Design review: a nanobody against a bacterial GIY-YIG nuclease family protein

The starting design was a nanobody (VHH) that the model could not place on its target, a bacterial GIY-YIG nuclease family protein, with any confidence. All structures and binding effects described here were computed, not measured.

Target sequence: MSKSTVTYLIHFERPIGNPDNPRGQAQHYIGCATGGHEGFRRRIEEHRKGAGARIMAFVTQTGISWDVVRTWEGTDFQIEKRLKAIHKAKRVCPICSQKKGDK

Starting nanobody: EVQLVESGGGLVQAGGSLRLSCAASGFTFSRVLMTWYRQAPGKEREWVAAIDTGGDADYADSVKGRFTISRDNSKNTVYLQMNSLKPEDTAVYYCNVGPTGRRGLFREYWGQGTQVTVSS

Co-folded model of the target and the binder:
Amino acid sequence: MSKSTVTYLIHFERPIGNPDNPRGQAQHYIGCATGGHEGFRRRIEEHRKGAGARIMAFVTQTGISWDVVRTWEGTDFQIEKRLKAIHKAKRVCPICSQKKGDK
Amino acid sequence: EVQLVESGGGLVQAGGSLRLSCAASGFTFSRVLMTWYRQAPGKEREWVAAIDTGGDADYADSVKGRFTISRDNSKNTVYLQMNSLKPEDTAVYYCNVGPTGRRGLFREYWGQGTQVTVSS
Repeated sequence: MSKSTVTYLIHFERPIGNPDNPRGQAQHYIGCATGGHEGFRRRIEEHRKGAGARIMAFVTQTGISWDVVRTWEGTDFQIEKRLKAIHKAKRVCPICSQKKGDK
Repeated sequence: EVQLVESGGGLVQAGGSLRLSCAASGFTFSRVLMTWYRQAPGKEREWVAAIDTGGDADYADSVKGRFTISRDNSKNTVYLQMNSLKPEDTAVYYCNVGPTGRRGLFREYWGQGTQVTVSS
């Protein structure tokens, strides 16, 4: 028997955080939902409505667009722990890791 | 307006193959993750596969090694190549996007679905 989790990566169109401290800015959110992909959809809708995590409510309230750019399915929180261990969401973000060929 | 149109379903013998397509419009396709789901009669909808904006894929355990999701951003199309089909794969297959915090994807969108029937 399985309790599916969905770990997901959200990319913000603009970074948020203290403009006086570039290292204190964030452009991603990593979350994990239980209840499989239906639970994931409910959690994303909560974020969109401002009823989810505080950072996501702030992003949504300020009018910053965001996309779910990756998901991983698991049976527990192992994927989320592994992703947080690399300490940089942009390393796993397809948008941020793409290199434009226009030099 | 957002539109998703699936095609490529049909009747196939067990062990056979089918390729599904989902043509998308009304949003910036290259910026979003695309997902395939399926639903058999009388059963809950089941996640099948997802492909991110960079082409990396993830699969349900029940289809790993048999199904391949891909995307062509120049054609705004996502594909599902289904090999070694089993009767258990019989379902209506849907592509899906959203919701996101982006205008134009303010809610979840589904295609009309395409029927896949695998006979033994």

Residues are numbered sequentially along each chain, not by an antibody scheme. Each round applied its substitutions to the best design so far, called the reference, and was judged against it.

Round 1. From what the model says, D58Q+E108D, in CDR2 and CDR3 respectively, likely enhanced binding. A defined pose emerged, with the binder's Q58 hydrogen bonded to the backbone of target T71, on a strand, and its D108 in a salt bridge with target R41, on a helix. Removing a negative charge near target E73 may have helped, as may shortening the acid that faced R41, but neither substitution was tested alone. The pair became the reference.

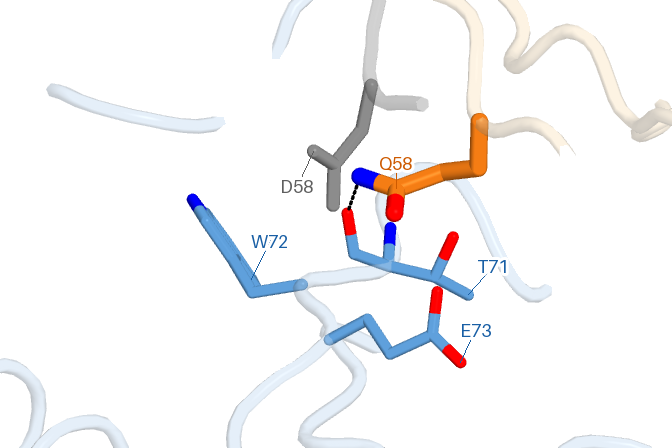
D58Q near target T71, W72 and E73, with the old side chain in gray, the new one in orange and target residues in blue. These views use one predicted model apiece and draw its polar contacts as dashes; a bond that most other predictions lack is treated as absent in the text.

Round 2. G54V in CDR2 gave a predicted binder far better than the reference. The glycine had only grazed target P94, whereas valine packed against both P94 and R70, presumably filling space that had been empty. The binder's D52 gained a hydrogen bond to the backbone of target T71, its K64 a salt bridge with target E73, and its G98 a backbone hydrogen bond to target R41. Binder Q58 gave up its bond to T71, and binder T53 its backbone pairing with target V69. V54 was carried forward.

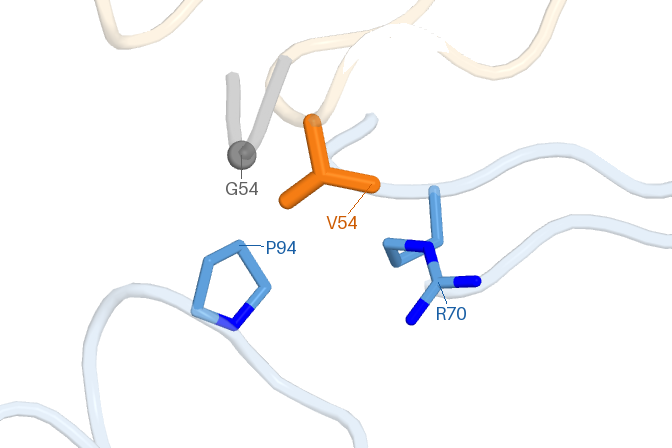
G54V with target R70 and P94.

Round 3. With R103A in CDR3, the binder plausibly bound about as well as before, by prediction. The arginine had merely brushed the target loop at G63 and S65, and alanine still brushed S65, so there was apparently little to lose. New packing by binder L33 on target V68, and by binder P99 on target F40 and R41, brought no net benefit. The reference was unchanged.

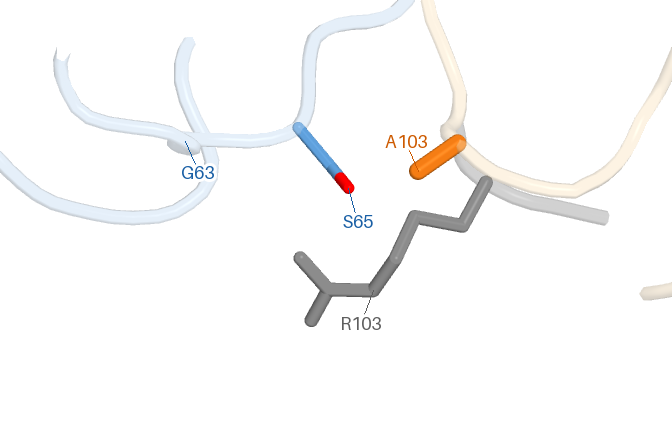
R103A beside target G63 and S65.

Round 4. The model indicated that T100M in CDR3 likely diminished binding. Methionine, like threonine, made only glancing contact with target R48 and W66. The losses came at target R41, which no longer hydrogen bonded to or packed with the binder's framework Y37, and lost its bond to the backbone of binder G98. The longer side chain may have shifted the loop without finding a pocket of its own. T100 stayed.

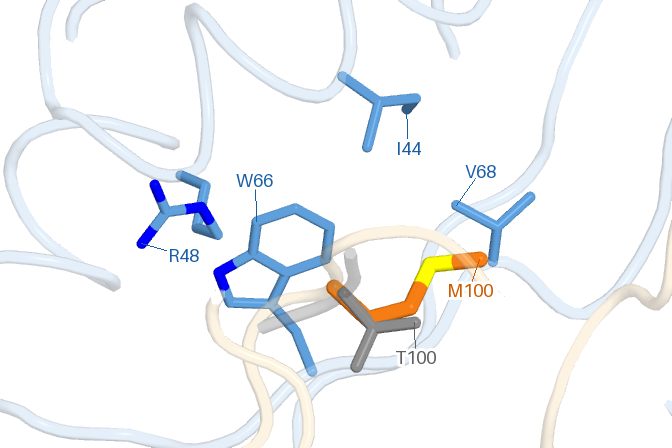
T100M among target I44, R48, W66 and V68.

Round 5. R31Y+F106N, in CDR1 and CDR3, was predicted to be on par with the reference. Tyrosine kept the arginine's packing on target I95 but gave up its salt bridge with target E13. Asparagine kept the hydrogen bond that F106 had made to target R48, a backbone contact that needs no particular side chain. Binder L33 gained packing on target T71, while binder N96 lost a hydrogen bond to target R41. The salt bridge from position 31 seemed dispensable in this combination, and neither substitution was kept.

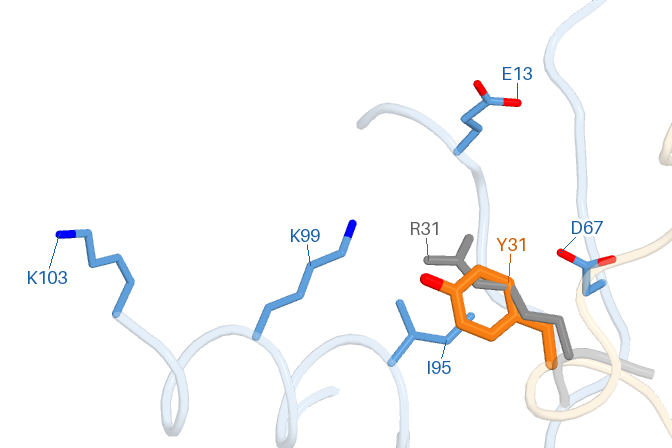
R31Y with target E13, D67, I95, K99 and K103.

Round 6. With L33V+R102Y, in CDR1 and CDR3, the modelled binder held the target far worse. Leucine had packed on target F40, and the shorter valine met target V68 instead. Tyrosine lay against target S65 but could not replace the arginine's salt bridges with target E13 and D67. The backbones of binder G98 and F106 also lost their bonds to target R41 and R48, although binder P99 packed more widely on that helix. Either substitution could have done the damage, and both were dropped.

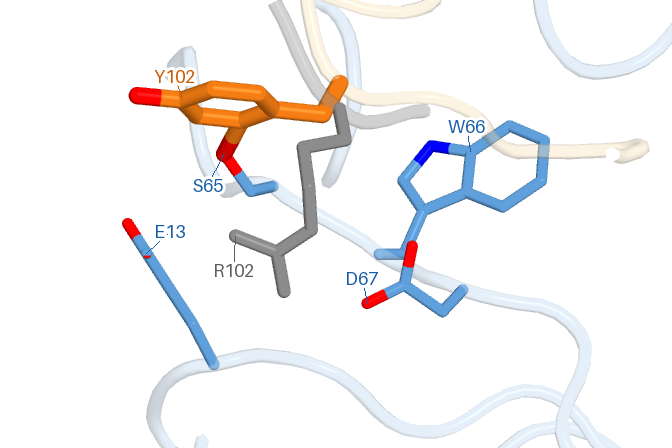
R102Y with target E13, S65, W66 and D67.

Round 7. According to the model, D52Q in CDR2 likely diminished binding severely. The aspartate had packed against target R70, formed a salt bridge with it and hydrogen bonded to the backbone of target T71. With glutamine, the binder no longer had a reliable pose. The new side chain was both longer and neutral, so either lost charge or poor fit could have been responsible. D52 stayed.

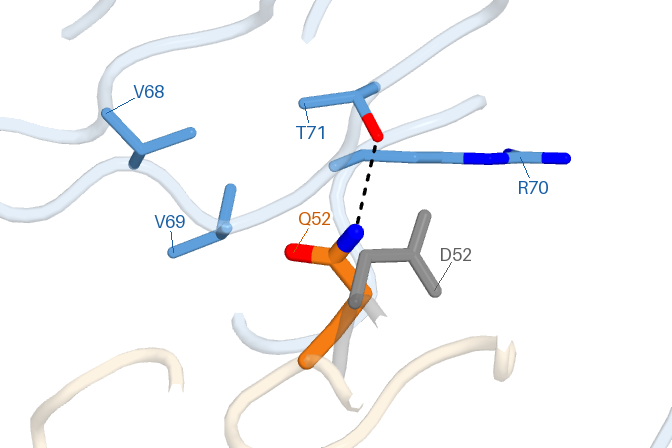
D52Q beside target V68, V69, R70 and T71.

Round 8. L33S in CDR1 made a poorer predicted binder than the reference. The packing on target F40 disappeared, leaving serine in faint contact with target V68, and binder G98 lost its backbone bond to target R41. A small polar side chain seemed a poor match for this hydrophobic patch. The result also suggested that shortening position 33 could have accounted for part of the loss in round 6. Leucine was retained.

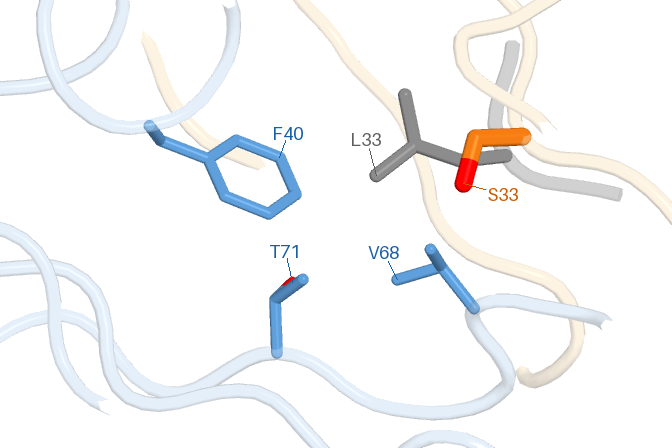
L33S with target F40, V68 and T71.

Round 9. With G98N in CDR3, computed binding was far worse. Glycine had hydrogen bonded to target R41 through its backbone, but asparagine turned to target R48, bonding through both backbone and side chain. Further along the loop, binder G101 lost its backbone pairing with target W66, and binder R102 its salt bridges with target E13 and D67. New contacts from binder T100 to target W66 and from binder L33 to target T71 did not compensate. The bonds to R48 appeared to pull the loop out of register, and the substitution was discarded.

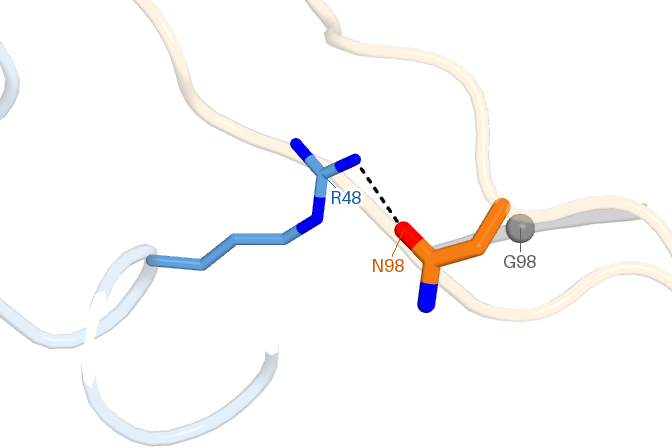
G98N with target R48.

Round 10. The model suggested that G101I in CDR3 likely weakened binding. Isoleucine preserved the glycine's backbone pairing with target W66 and added packing on W66 and R48. Binder P99 also gained packing on target F40 and I44, and binder T100 a hydrogen bond to target D67. However, the backbones of binder G98 and F106 lost their bonds to target R41 and R48. A branched side chain may have distorted a turn that suited glycine, so that added contact came at the expense of fit. G101 stayed.

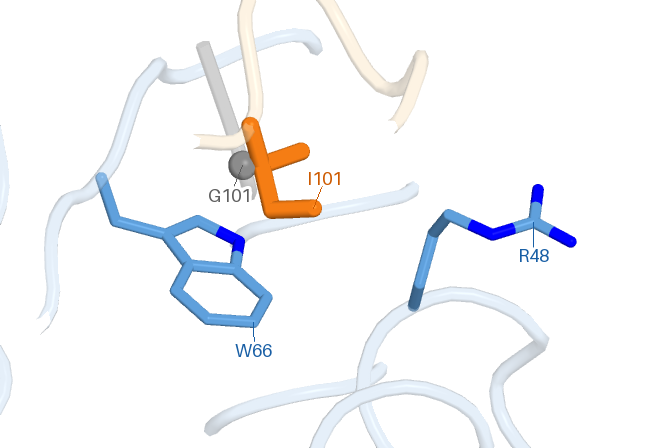
G101I with target R48 and W66.

Round 11. F106L in CDR3 was expected to bind on par with the reference. Leucine kept the backbone hydrogen bond to target R48 and added some packing on that residue, to no evident advantage. As in round 5, the aromatic ring seemed unnecessary. The reference stood.

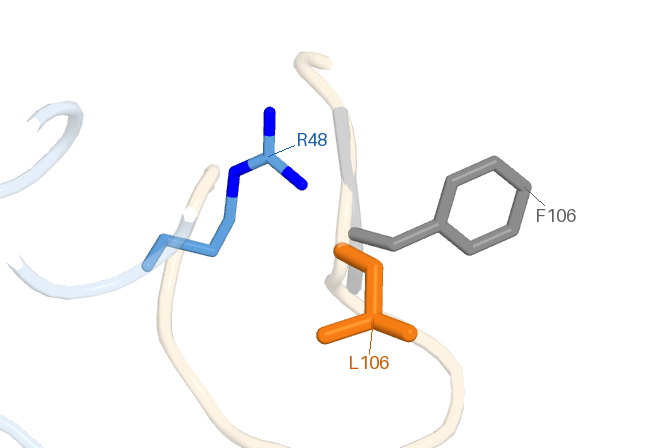
F106L with target R48.

Round 12. With D52N in CDR2, the binder was predicted to bind far worse, and the model could not settle on a pose. Asparagine is nearly the size of aspartate and can still hydrogen bond, but it cannot form the salt bridge with target R70. Together with round 7, this pointed to the negative charge as the essential feature of position 52. Aspartate was retained.

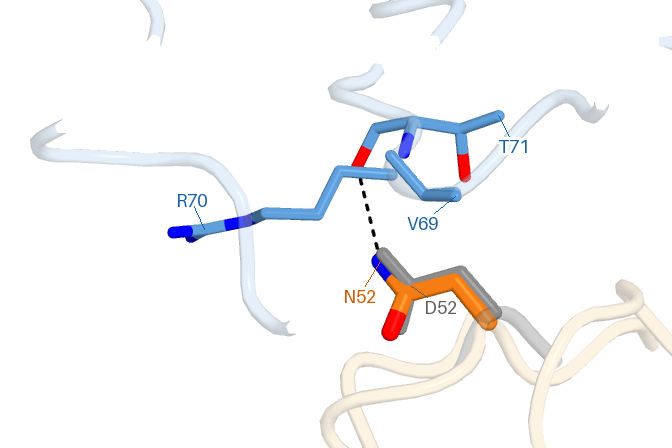
D52N beside target V69, R70 and T71.

Round 13. From what the model says, L33Y+P99W, in CDR1 and CDR3, likely reduced binding sharply. Tyrosine kept the leucine's contact with target F40, added packing on H37, V68 and T71, and hydrogen bonded to H37. Proline had rested on target R48, whereas tryptophan spread across target H37, F40, R41, I44 and V68 and paired with the V68 backbone. Binder G98 and N96 lost their hydrogen bonds to target R41, while binder G98 and D108 picked up target R48. Two large rings aimed at the same patch may have forced a less favorable pose, though their effects could not be separated. Neither was kept.

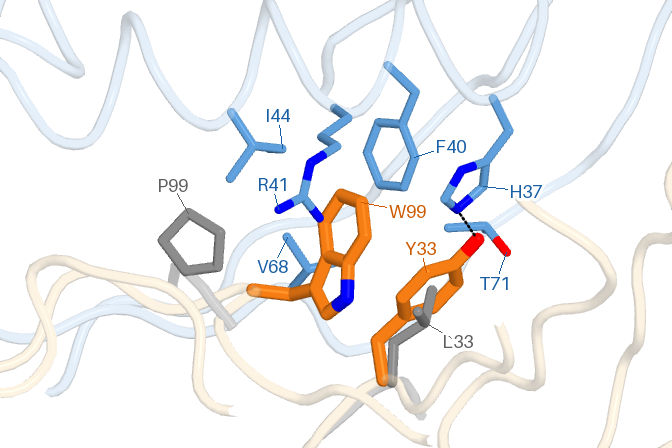
L33Y+P99W with target H37, F40, R41, I44, V68 and T71, the old binder laid onto the new pose.

Round 14. G98E in CDR3 gave a better predicted binder than the reference. In place of the glycine's backbone bond, glutamate formed a salt bridge with target R41, hydrogen bonded to target H37 and packed on both. Binder T100 gained packing on target W66. In exchange, binder Y37 stopped packing on R41, binder N96 lost its bond to R41, and binder R102 lost its salt bridge with target E13. Unlike the asparagine of round 9, glutamate apparently had the reach and charge to engage R41 directly. This design became the reference.

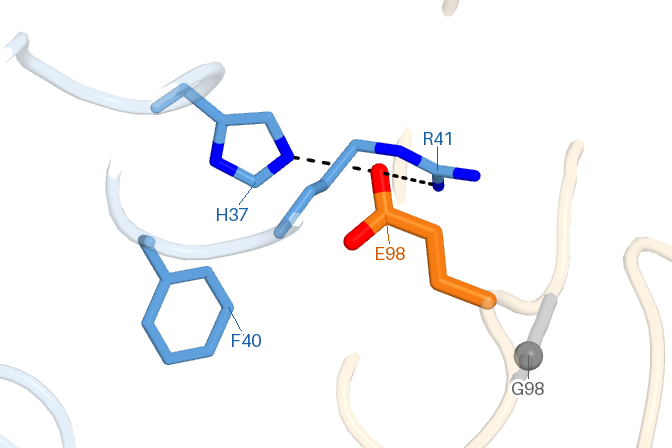
G98E with target H37, F40 and R41.

Round 15. With F106L, now alongside E98, modelled binding was about the same. Leucine packed on target R48, but this time the backbone bond to it was lost, as was the hydrogen bond from binder Y37 to target R41. Binder R102 regained its salt bridge with target E13, and binder T100 bonded to the backbone of target W66. These changes seemed to balance, and F106 stayed.

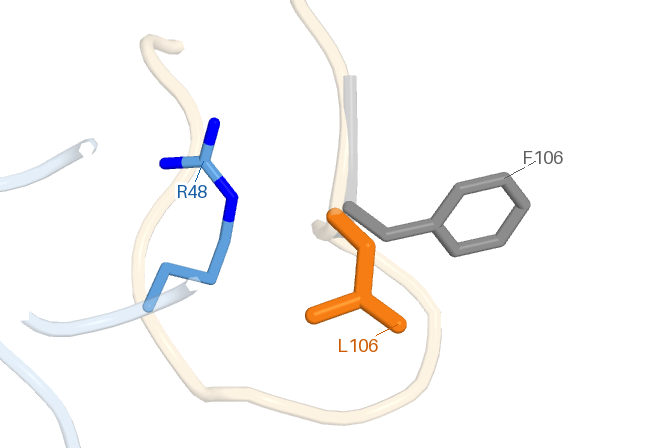
F106L in the E98 design, with target R48.

Round 16. The model indicated that F106I likely had no effect on binding. Isoleucine made the same backbone hydrogen bond to target R48 as phenylalanine, so even branching close to the backbone appeared acceptable at this CDR3 position. The reference was unchanged.

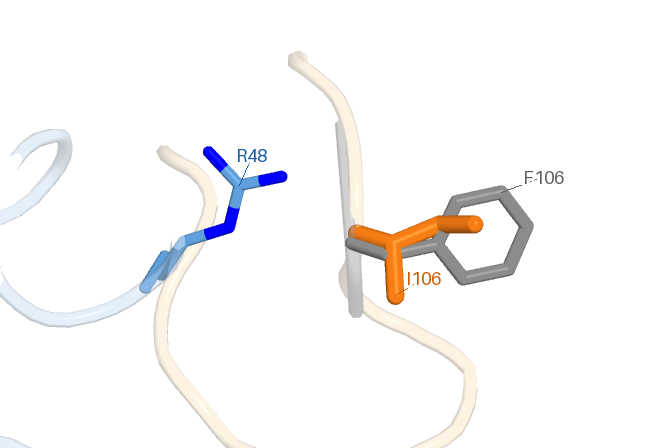
F106I with target R48.

Round 17. D52L+Q58N, both in CDR2, made a far poorer predicted binder than the reference. Leucine packed on target V68, R70 and T71 but lacked the aspartate's salt bridge and hydrogen bond. Q58 had been packing on target V6 and E73, and the shorter asparagine hydrogen bonded to target T71 instead. Binder T53 lost its hold on target V69, and binder Y37 its bond to target R41, while binder R31 gained a salt bridge with target D67. Rounds 7 and 12 made the missing charge at position 52 the likelier cause, although Q58N was not tested alone. Both were dropped.

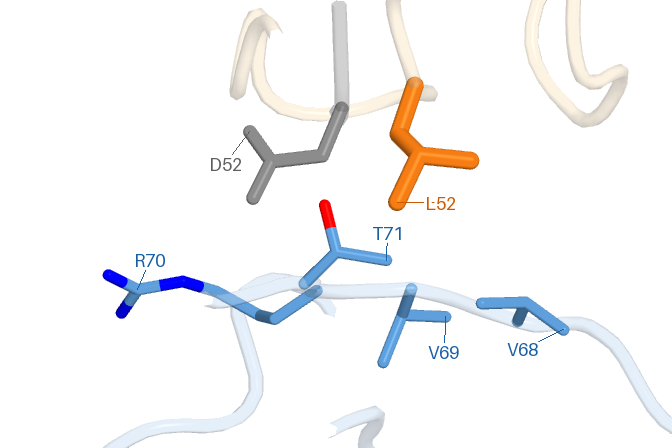
D52L beside target V68, V69, R70 and T71.

Round 18. With F106Y in CDR3, the binder was predicted to hold the target about equally well. The backbone bond to target R48 persisted and the added hydroxyl found no partner on the target, consistent with a side chain that contributed little. Phenylalanine stayed.

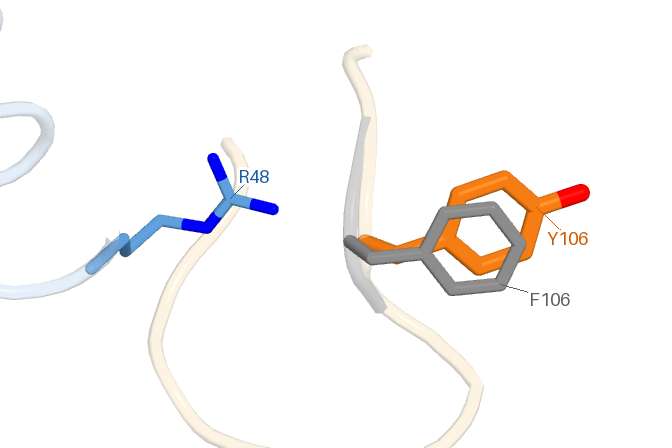
F106Y with target R48.

Round 19. According to the model, P99L in CDR3 likely diminished binding greatly. Proline had packed on target R48, while leucine made no lasting contact with the target. Binder E98 came away from target H37, and binder L33 from target F40. New contacts from binder Y37 to target H37 and R41, and from binder N96 to R41, did not make up for this. Proline's rigid ring probably shaped the loop for its neighbors, which would also fit round 13. P99 was retained.

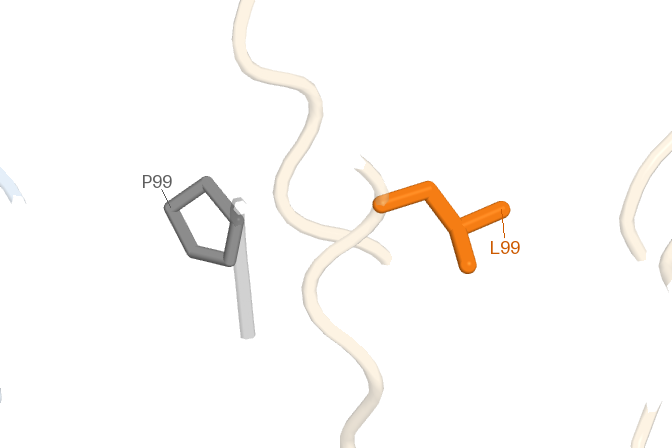
P99L, with the old binder laid onto the new pose and no target residue close enough to be drawn.

The best design overall was that of round 14, carrying G54V+D58Q+G98E+E108D. It had a confidently modelled interface and was predicted to bind far better than the starting nanobody.

Final nanobody: EVQLVESGGGLVQAGGSLRLSCAASGFTFSRVLMTWYRQAPGKEREWVAAIDTVGDAQYADSVKGRFTISRDNSKNTVYLQMNSLKPEDTAVYYCNVEPTGRRGLFRDYWGQGTQVTVSS

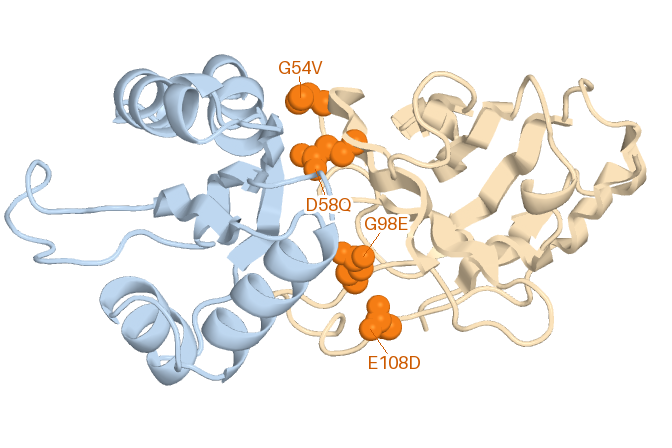
The whole final complex, with the target in pale blue, the binder in pale orange and the side chains that differ from the start as orange spheres.

The predictions favored a binder that met the target's R70 and R41 with acidic side chains. On the strand, CDR2 needed aspartate at position 52 to pair with R70 and the backbone of T71, and it gained greatly from a compact hydrophobic valine at 54 against R70 and P94. Binder D56 also paired with R70, binder T53 held target V69, and binder Q58 and K64 met target E73. On the helix, glutamate at binder position 98 engaged target R41 and H37, supported by binder D108 and Y37 at R41 and by binder W47 at H37. Leucine at binder position 33 suited target F40.

In CDR3, the predictions favored keeping P99, T100 and G101, which lay against target R48 and W66. Arginine at 102 paired with target D67 and seemed worth keeping, though it was only replaced in combination. Position 106 accepted every side chain tried. Positions 31 and 103 also looked tolerant, but were tested only before E98 was introduced, and in the final design binder R103 reached target E13, G63 and S65. The changes to avoid were a neutral residue at 52, a small polar one at 33, asparagine at 98 and added bulk at 99 to 101, where even extra contact did not improve predicted binding.